Designing a minibinder against a Burkholderiaceae exoribonuclease

An isoleucine, set in a loop between a phenylalanine and an aspartate, marked the binding site on this target, a 3'-5' exoribonuclease from Burkholderiaceae. The starting binder was a helical protein of 93 residues. All structures and binding outcomes here were estimated by computation, and none was measured.

Target sequence: MRFFVDTEFTDFIDCDLISVAVVAEDGREFYGERSDFDRAACSEFVRAAVLPQLGQPPGRSFTRDALRIALLAWLEQFAGTPYRALCFDYAGDWELLLDLVHELPPGWQALQVNAQIDPTRIEDYYRTHGGRHHALNDARANCYAMKG

Starting binder: GRRLTPEELEELFAEDSPFYRPLKTALAIFVRKYALYEPEEPKSEEELFEELKAFMEENGESVERFLERLEAGEVSEEEFARKLGRAYLFRPR

This is the structural model for those sequences.
């Protein structure tokens, strides 16, 4: 089973995690936002495009440690699932995920999938749903675009 | 985004700059990691230095904020070097 990871972060260089999403091929989803990131560390683009979309869905704001615990608990629901692959298109998403969780549970594999994502289907997804630069919508878009 | 001028870049890399040693450390770490991430595209230290400077020039707003945090002691020299090198390696192409 493939799981599509996406993140939003404060800045491209001096980056810190803002939000993370994981979308499983079976339709189960995780989404969480950091309550404790430094808003002053955000680039102009992040302040304009990312921050206005936070709070949707409501009730998913966590401190860094609470987000780590919540994400790891969500991943453990799949412990009996064979072939658990965390898919990402940007290597920075993978590193931010690892920075958050410190260590993945056994049996989780990494797969970079940017070459396998259909750009026409990505555009179709956003045309219908909007919401570029929101981690959950971006992870959903990648999942949609992998399914041909 | 803001571009750094050639004069601003030269000042950052001047030997009397408070950023000289952290930037030199970042370059050394970047050179070592580059060989691990891009083994099929070898580059000299001089090439990587010029590429790092060009990357910083193109990303002046982010670089200036990051240097301010480094100077304030909010970021270690090692963390600065790691993040700067990763941003270059993972830059959109």
């Amino acid at each position: 089973m493939r799981f599509f990871v996406d993140t939003e972060f404060t800045d491209f260089i001096d980056c810190d995690l803002i939000s993370v999403a994981v979308v499983a091929e079976d339709g189960r989803e995780f989404y969480g936002e950091r309550s404790d990131f430094d808003r002053a560390a955000c680039s102009e683009f992040v302040r304009a495009a990312v921050l206005p979309q936070l709070g949707q869905p409501p009730g998913r704001s966590f401190t860094r440690d609470a987000l780590r615990i919540a994400l790891l608990a969500w991943l453990e629901q799949f412990a009996g699932t064979p072939y658990r692959a965390l898919c990402f298109d940007y290597a920075g998403d993978w590193e931010l995920l690892l920075d958050l969780v410190h260590e993945l549970p056994p049996g989780w594999q990494a797969l970079q999938v940017n070459a396998q994502i259909d750009p026409t289907r990505i555009e179709d997804y956003y045309r219908t749903h909007g919401g570029r630069h929101h981690a959950l919508n971006d992870a959903r878009a990648n999942c949609y675009a992998m399914k041909g | 985004g803001r571009r750094l001028t050639p004069e601003e870049l030269e000042e950052l890399f001047a030997e009397d700059s408070p950023f000289y040693r952290p930037l030199k450390t970042a370059l050394a770490i970047f050179v070592r990691k580059y060989a691990l991430y891009e083994p099929e595209e070898p580059k000299s230290e001089e090439e990587l230095f010029e590429e790092l400077k060009a990357f910083m020039e193109e990303n002046g707003e982010s670089v200036e904020r990051f240097l301010e945090r480094l100077e304030a002691g909010e970021v270690s020299e090692e963390e600065f070097a790691r993040k700067l090198g990763r941003a270059y390696l993972f830059r959109p192409r």

That isoleucine, target Ile13, lay against binder Phe55, Asn59, Ser62, Phe66 and Ala87. Around it were acidic target residues, each paired with a basic binder partner: Asp11 with Arg65, Asp14 with Arg69 and Lys83, and the helical Glu95 with Arg86. Every candidate was made by mutating the best binder so far, the incumbent, and was compared with it.

1. In the Leu27Phe variant, predicted recognition of the target was better. Binder position 27, in helix 2, had no steady target contact with either side chain. Elsewhere, binder Tyr37 gained packing and a hydrogen bond with target Glu95, and binder Phe90 reached target Gly92. The larger side chain may have adjusted how the binder's helices sat together, an indirect effect. This candidate became the incumbent.

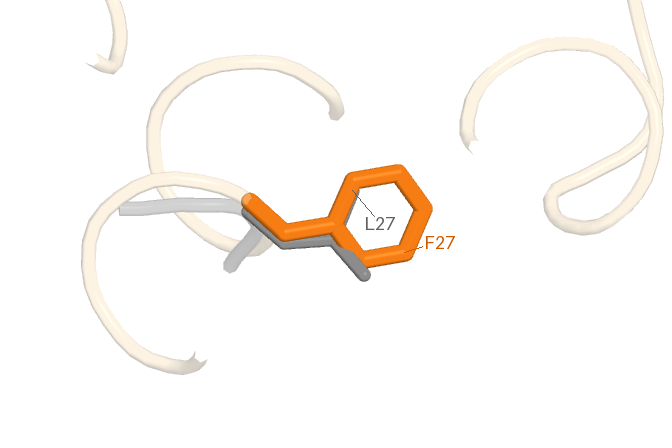
Leu27Phe, with the old binder laid onto the new pose, the old side chain gray and the new one orange; target residues, blue elsewhere, are too distant to be drawn. Throughout, dashed lines are the polar contacts of just the one model drawn; the text follows the consensus of the predictions, so the two can differ.

2. In terms of modelled binding, Glu38His+Phe66Trp+Ala87Val was a long step backward. Binder loop position 38 stayed clear of the target. Trp66 in helix 4 still lay against target Ile13 and Asp14, and Val87 in helix 5 still met Ile13, so the contacts did not explain the loss. Two enlarged side chains may have crowded the isoleucine, but no single mutation could be blamed.

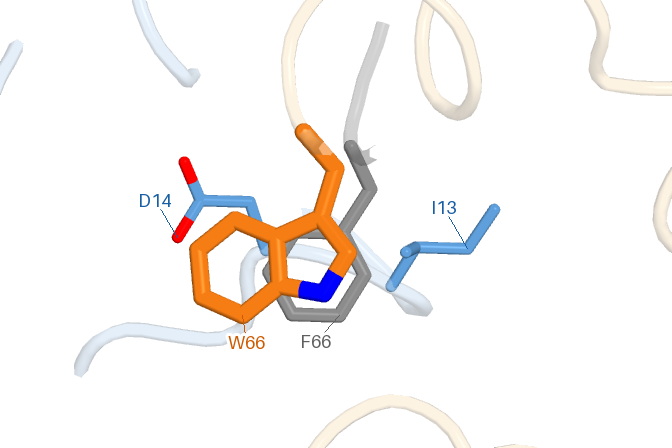
Phe66Trp beside target Ile13 and Asp14.

3. The computed verdict on Arg86Lys+Phe90Tyr was sharply reduced binding. In the incumbent, binder Phe90, on the C-terminal loop, nestled among target Phe9, Phe12, Cys15, Gly92 and Leu96. Its tyrosine replacement lay instead against target Tyr90, Ala91 and Glu95, hydrogen-bonding to the glutamate. Binder Lys86 formed a salt bridge with Glu95, whereas the arginine had bridged to target Asp99. The largely nonpolar pocket may have disfavored a hydroxyl, although the two mutations were not separated.

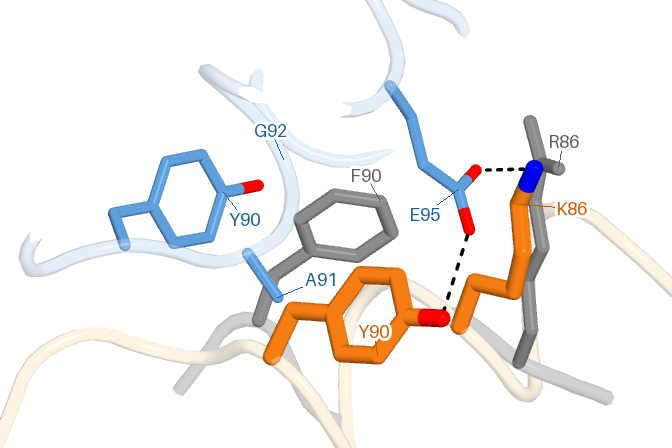
Phe90Tyr and Arg86Lys near target Tyr90, Ala91, Gly92 and Glu95, with the old binder laid onto the new pose.

4. According to the prediction, the Phe55Leu+Ser62Gly+Phe90Ser variant bound far worse than the incumbent. It could not be placed reliably on the target, so only the former contacts were informative. Binder Phe55 and Ser62 had touched target Ile13, Ser62 had hydrogen-bonded to target Asp11, and binder Phe90 had filled the pocket. Glycine lacks the hydroxyl and tends to weaken helices, and serine cannot replace a ring; either change could have been costly.

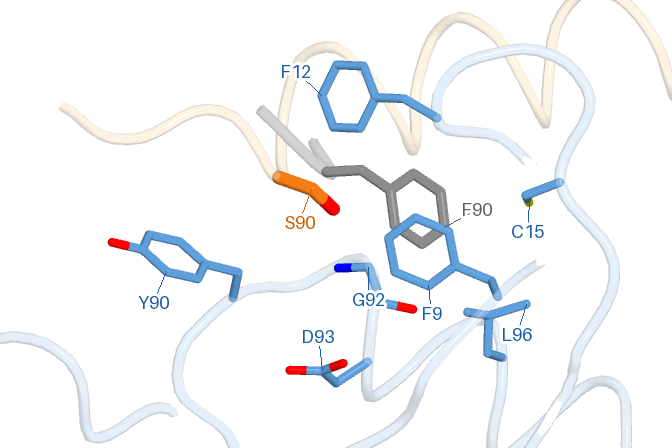
Phe90Ser with target Phe9, Phe12, Cys15, Tyr90, Gly92, Asp93 and Leu96.

5. The Val63Leu form of the binder was expected to grip the target about as tightly as the incumbent. Binder Val63, in helix 4, had rested on target Ile13, which leucine only grazed. This contact seemed to tolerate some loosening, but nothing was gained and valine stayed.

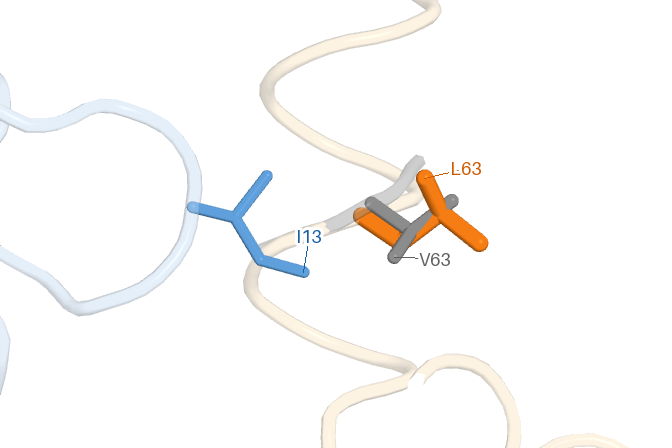
Val63Leu next to target Ile13.

6. For the Phe66Tyr+Phe90His variant, the predicted strength of binding shrank greatly, and no dependable bound arrangement emerged. Binder Phe66 had covered target Ile13 and Asp14, while binder Phe90 had occupied the pocket. Both replacements kept a ring but added polar atoms, which are costly to bury without partners. That was a plausible cause at either position.

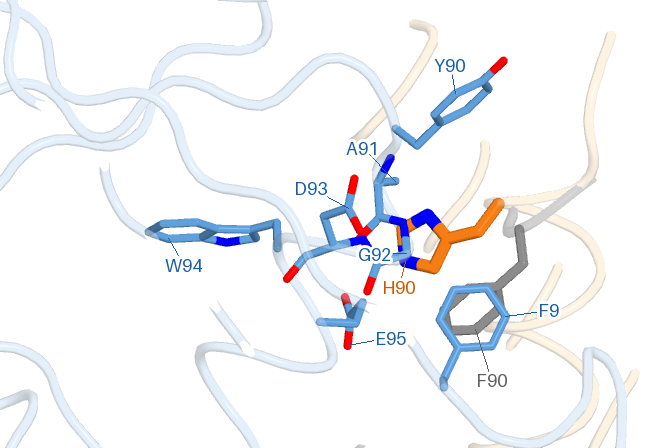
Phe90His, laid onto the earlier design's pose, with target Phe9, Tyr90, Ala91, Gly92, Asp93, Trp94 and Glu95.

7. In the Phe66Arg variant, modelled recognition of the target was much poorer. The binder's new arginine still lay against target Ile13 and Asp14, and added a hydrogen bond to the Ile13 backbone and a salt bridge to Asp14. Binder Arg65 also paired with Asp14, while binder Lys83 lost its bridge there. Extra polar contacts therefore did not guarantee an improvement. They probably could not repay the loss of a nonpolar ring fitted against the isoleucine.

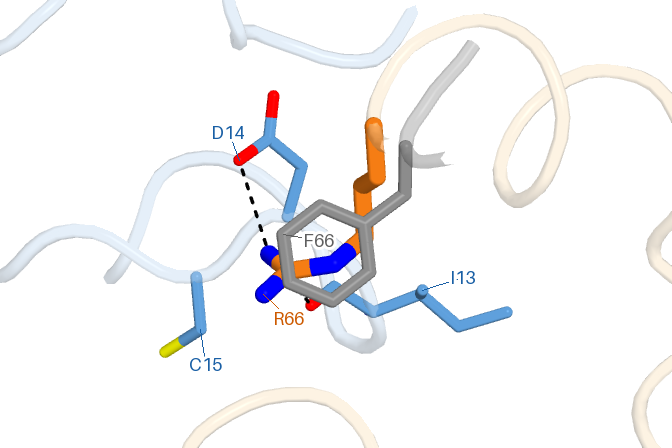
Phe66Arg with target Ile13, Asp14 and Cys15.

8. In terms of predicted binding, Lys33Arg+Phe55Leu was an improvement. Binder position 33, in helix 2, kept its packing and salt bridge with target Glu95, and position 55, in helix 3, still rested on target Ile13. Both mutations preserved the chemistry of their positions, and the contacts left the gain unexplained. The result suggested that leucine had not been the main trouble in candidate 4. Both mutations passed into the new incumbent.

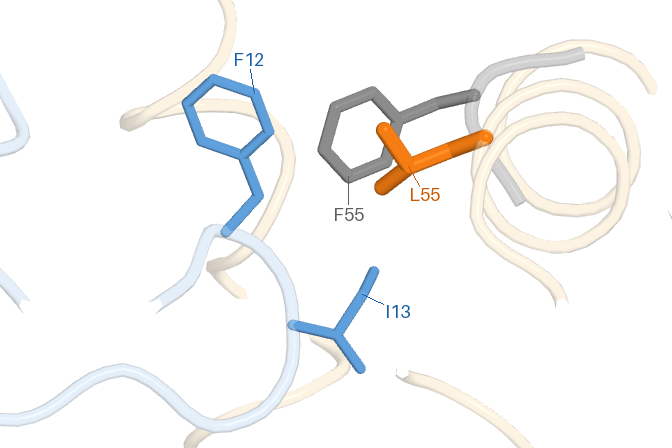
Phe55Leu beside target Phe12 and Ile13.

9. The modelled verdict on Ala87Ser+Arg93Lys was greatly reduced binding, with no trustworthy placement on the target. Binder Ala87 had touched target Ile13, and the binder's terminal Arg93 had lain against target Tyr90. Serine would bring a hydroxyl to a nonpolar contact, and lysine lacks the flat guanidinium that suits aromatic neighbors. Either might have mattered.

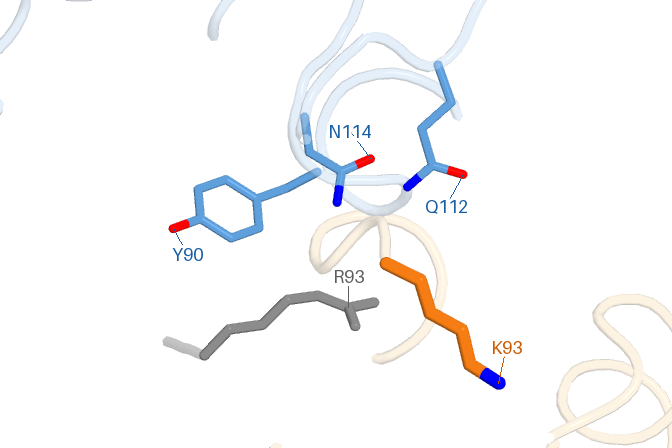
Arg93Lys, laid onto the earlier design's pose, with target Tyr90, Gln112 and Asn114.

10. According to the prediction, the Glu68Arg variant bound much as the incumbent did. Binder position 68, in helix 4, made no lasting target contact before or after. Even near an acidic site, reversing a charge that had no partner made little difference, and the mutation was set aside.

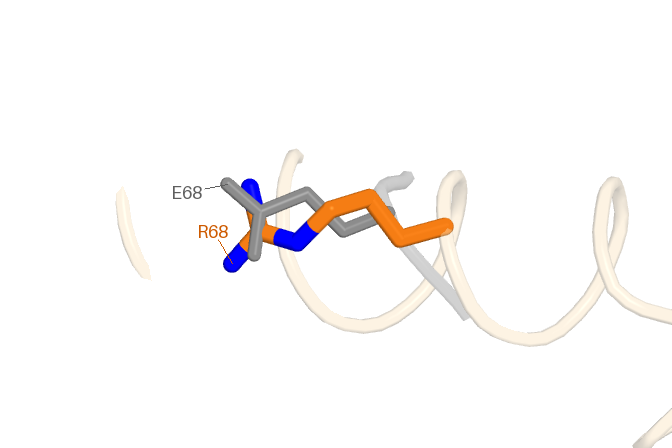
Glu68Arg, with no target residue near enough to be drawn.

11. The Asn59Leu+Ser62Phe form was predicted to grip the target far less tightly, and its position on the target was uncertain. Binder Asn59, in the loop before helix 4, and Ser62 had both bordered target Ile13. Phenylalanine could not keep the serine's hydrogen bond to target Asp11 and may have been too bulky. Like candidate 4, this one lost Ser62, though again alongside another change.

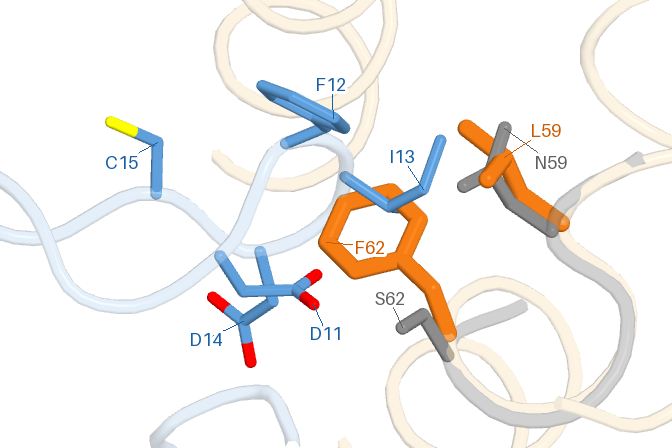
Ser62Phe and Asn59Leu, laid onto the earlier design's pose, with target Asp11, Phe12, Ile13, Asp14 and Cys15.

12. For the Arg82Lys variant, the computed strength of binding persisted, roughly unchanged. At binder position 82, in helix 5, lysine kept the arginine's salt bridge with target Asp99. Either positive side chain apparently served, and the incumbent kept arginine.

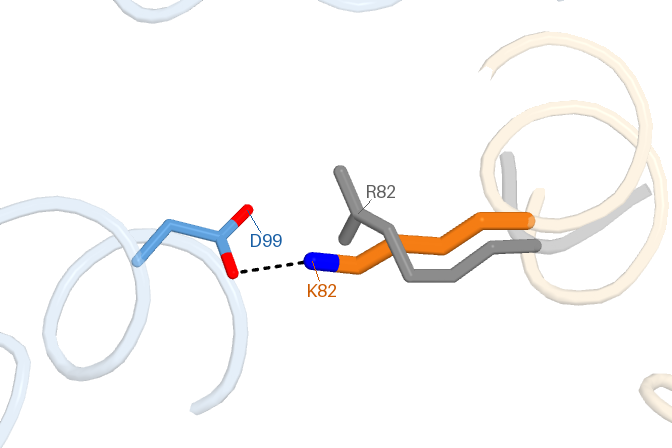
Arg82Lys facing target Asp99.

13. In the Tyr37Met+Arg82Lys variant, predicted recognition was far poorer. Binder Tyr37, in helix 2, had lain against target Ala91 and Glu95 and hydrogen-bonded to the latter; methionine held no steady contact. Binder Arg33 also lost its packing on Glu95, and binder Arg65 came near the like-charged target Arg47. Lys82 still bridged to target Asp99 and had been harmless alone, so the loss pointed to position 37. Methionine offered neither the ring nor the hydroxyl.

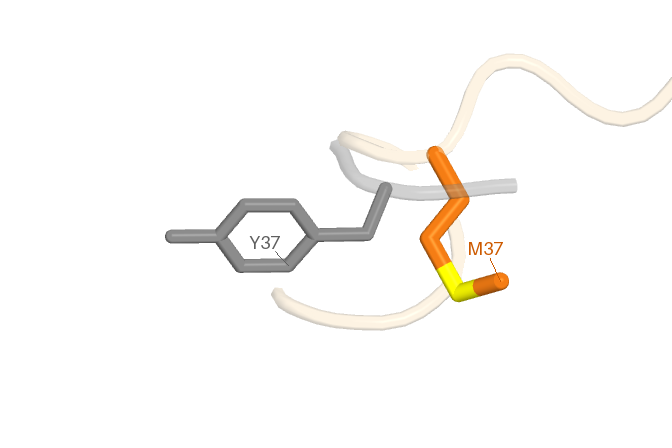
Tyr37Met, with the old binder laid onto the new pose and no target residue close enough to be drawn.

14. In terms of computed binding, Tyr37Ala+Phe66Trp+Ala87Leu was a major step backward, and no credible complex was obtained. Alanine removed the binder tyrosine that had met target Ala91 and Glu95, while the other mutations enlarged two binder side chains touching target Ile13. These changes echoed candidates 13 and 2, but their shares of the loss were unknown.

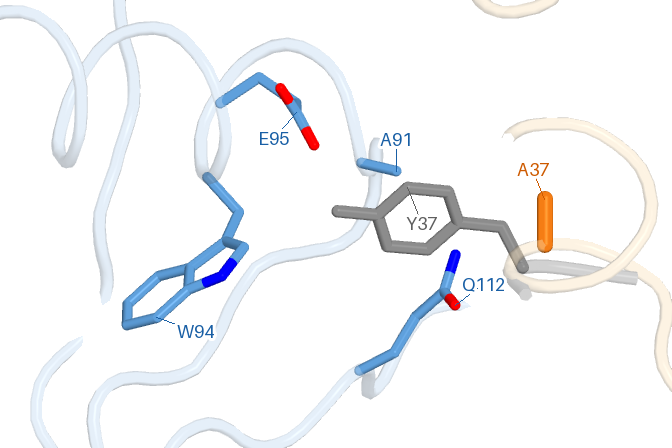
Tyr37Ala, laid onto the earlier design's pose, with target Ala91, Trp94, Glu95 and Gln112.

15. The predicted verdict on Phe90Ala was reduced binding. The binder's ring had filled the pocket, whereas alanine merely brushed target Phe12, Tyr90, Ala91 and Gly92. Binder Tyr37 lost its contact with Ala91 and its hydrogen bond to target Glu95, while binder Arg69 picked up target Asp38, Ala40 and Ala41. Such scattered changes suggested that the ring helped to seat the whole binder.

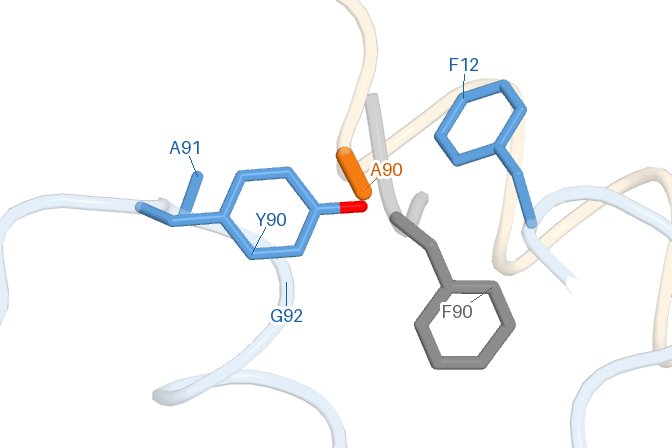
Phe90Ala near target Phe12, Tyr90, Ala91 and Gly92, with the old binder laid onto the new pose.

16. According to the prediction, the Arg33Lys+Glu68Arg+Arg91Lys variant bound better than the incumbent. Binder position 33 returned to lysine and kept its salt bridge with target Glu95, though not its packing; binder Arg86 now lay against that glutamate. Arg68, neutral when tried alone, remained out of contact. In the binder's C-terminal loop, Arg91 had only skimmed target Phe12, whereas Lys91 rested on target Tyr90, despite the like charge of nearby target Arg132. That packing may have helped, but it was not isolated. All three mutations entered the new incumbent.

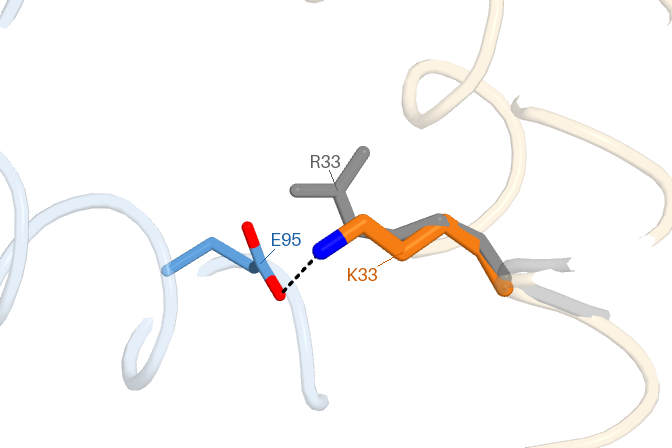
Arg33Lys beside target Glu95.

17. The Phe66Trp+Arg86His+Ala87Val form was modelled as gripping the target much less tightly. Binder Trp66 hydrogen-bonded to target Asp14 but left target Ile13, while Val87 touched both Ile13 and target Phe12. Binder Arg86 had bridged to target Glu95 and Asp99; the shorter, mostly uncharged histidine made only a hydrogen bond to Glu95. Binder Arg82 and Lys83 lost their salt bridges too, although Arg65 gained one with Asp14. Weaker charge pairing and crowding at the isoleucine may both have contributed.

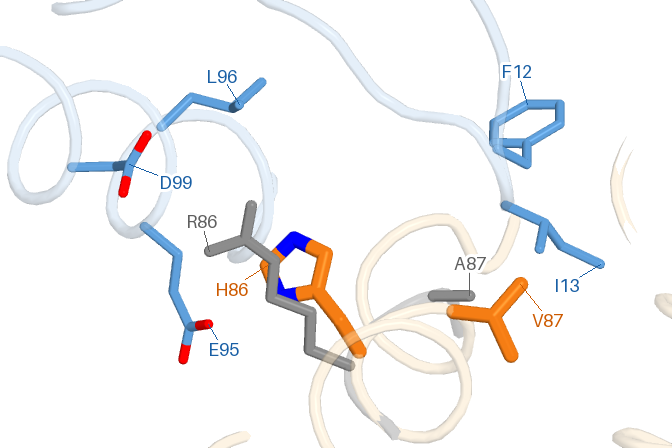
Arg86His and Ala87Val with target Phe12, Ile13, Glu95, Leu96 and Asp99.

18. For the Lys83Glu+Pro92Ile variant, the expected strength of binding shrank. Binder Lys83, in helix 5, had made a salt bridge with target Asp14 and a hydrogen bond to the backbone of target Cys15. Glutamate lost both and sat near the like-charged target Asp99. In the binder's loop, Ile92 met target Phe12 and Phe45, whereas proline had lain on target Tyr90. The charge reversal seemed the likelier cause, though it was not tested alone.

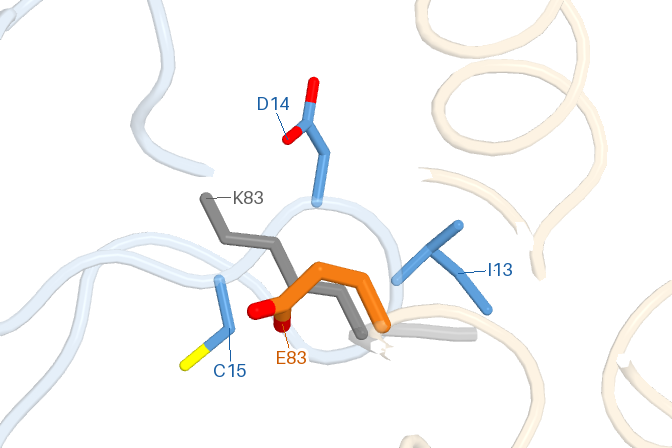
Lys83Glu with target Ile13, Asp14 and Cys15.

The best design overall was candidate 16, which differed from the start by Leu27Phe+Phe55Leu+Glu68Arg+Arg91Lys. It was predicted to bind far better than the starting binder, with a confidently modelled interface.

Final binder: GRRLTPEELEELFAEDSPFYRPLKTAFAIFVRKYALYEPEEPKSEEELFEELKALMEENGESVERFLRRLEAGEVSEEEFARKLGRAYLFKPR

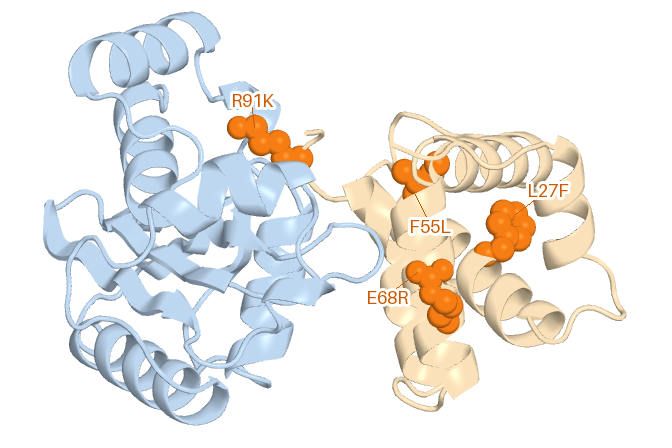
The whole final complex, with the target pale blue, the binder pale orange and the side chains that differ from the start as orange spheres.

The predictions favored a binder that held two nonpolar features of this target. Target Ile13 was enclosed by binder Leu55, Asn59, Ser62, Val63, Phe66, Leu84 and Ala87. Here the preferred choices were phenylalanine at 66, alanine at 87, and serine at 62 for its hydrogen bond to target Asp11. The pocket of target Phe9, Phe12, Cys15, Gly92 and Leu96 favored phenylalanine at binder position 90.

Around these features, the predictions favored binder Tyr37 against target Ala91 and Glu95, and positive side chains facing the target's acids: Arg65 at Asp11, Arg69 and Lys83 at Asp14, Lys33 and Arg86 at Glu95, Arg82 and Arg86 at Asp99, and Arg93 at Glu8. The clearest changes to avoid were arginine at binder position 66, alanine at 90 and methionine at 37. On the weaker evidence of combined mutations, the predictions also disfavored extra bulk at 62, 66 or 87, polar groups at 87 or 90, and a negative charge at 83.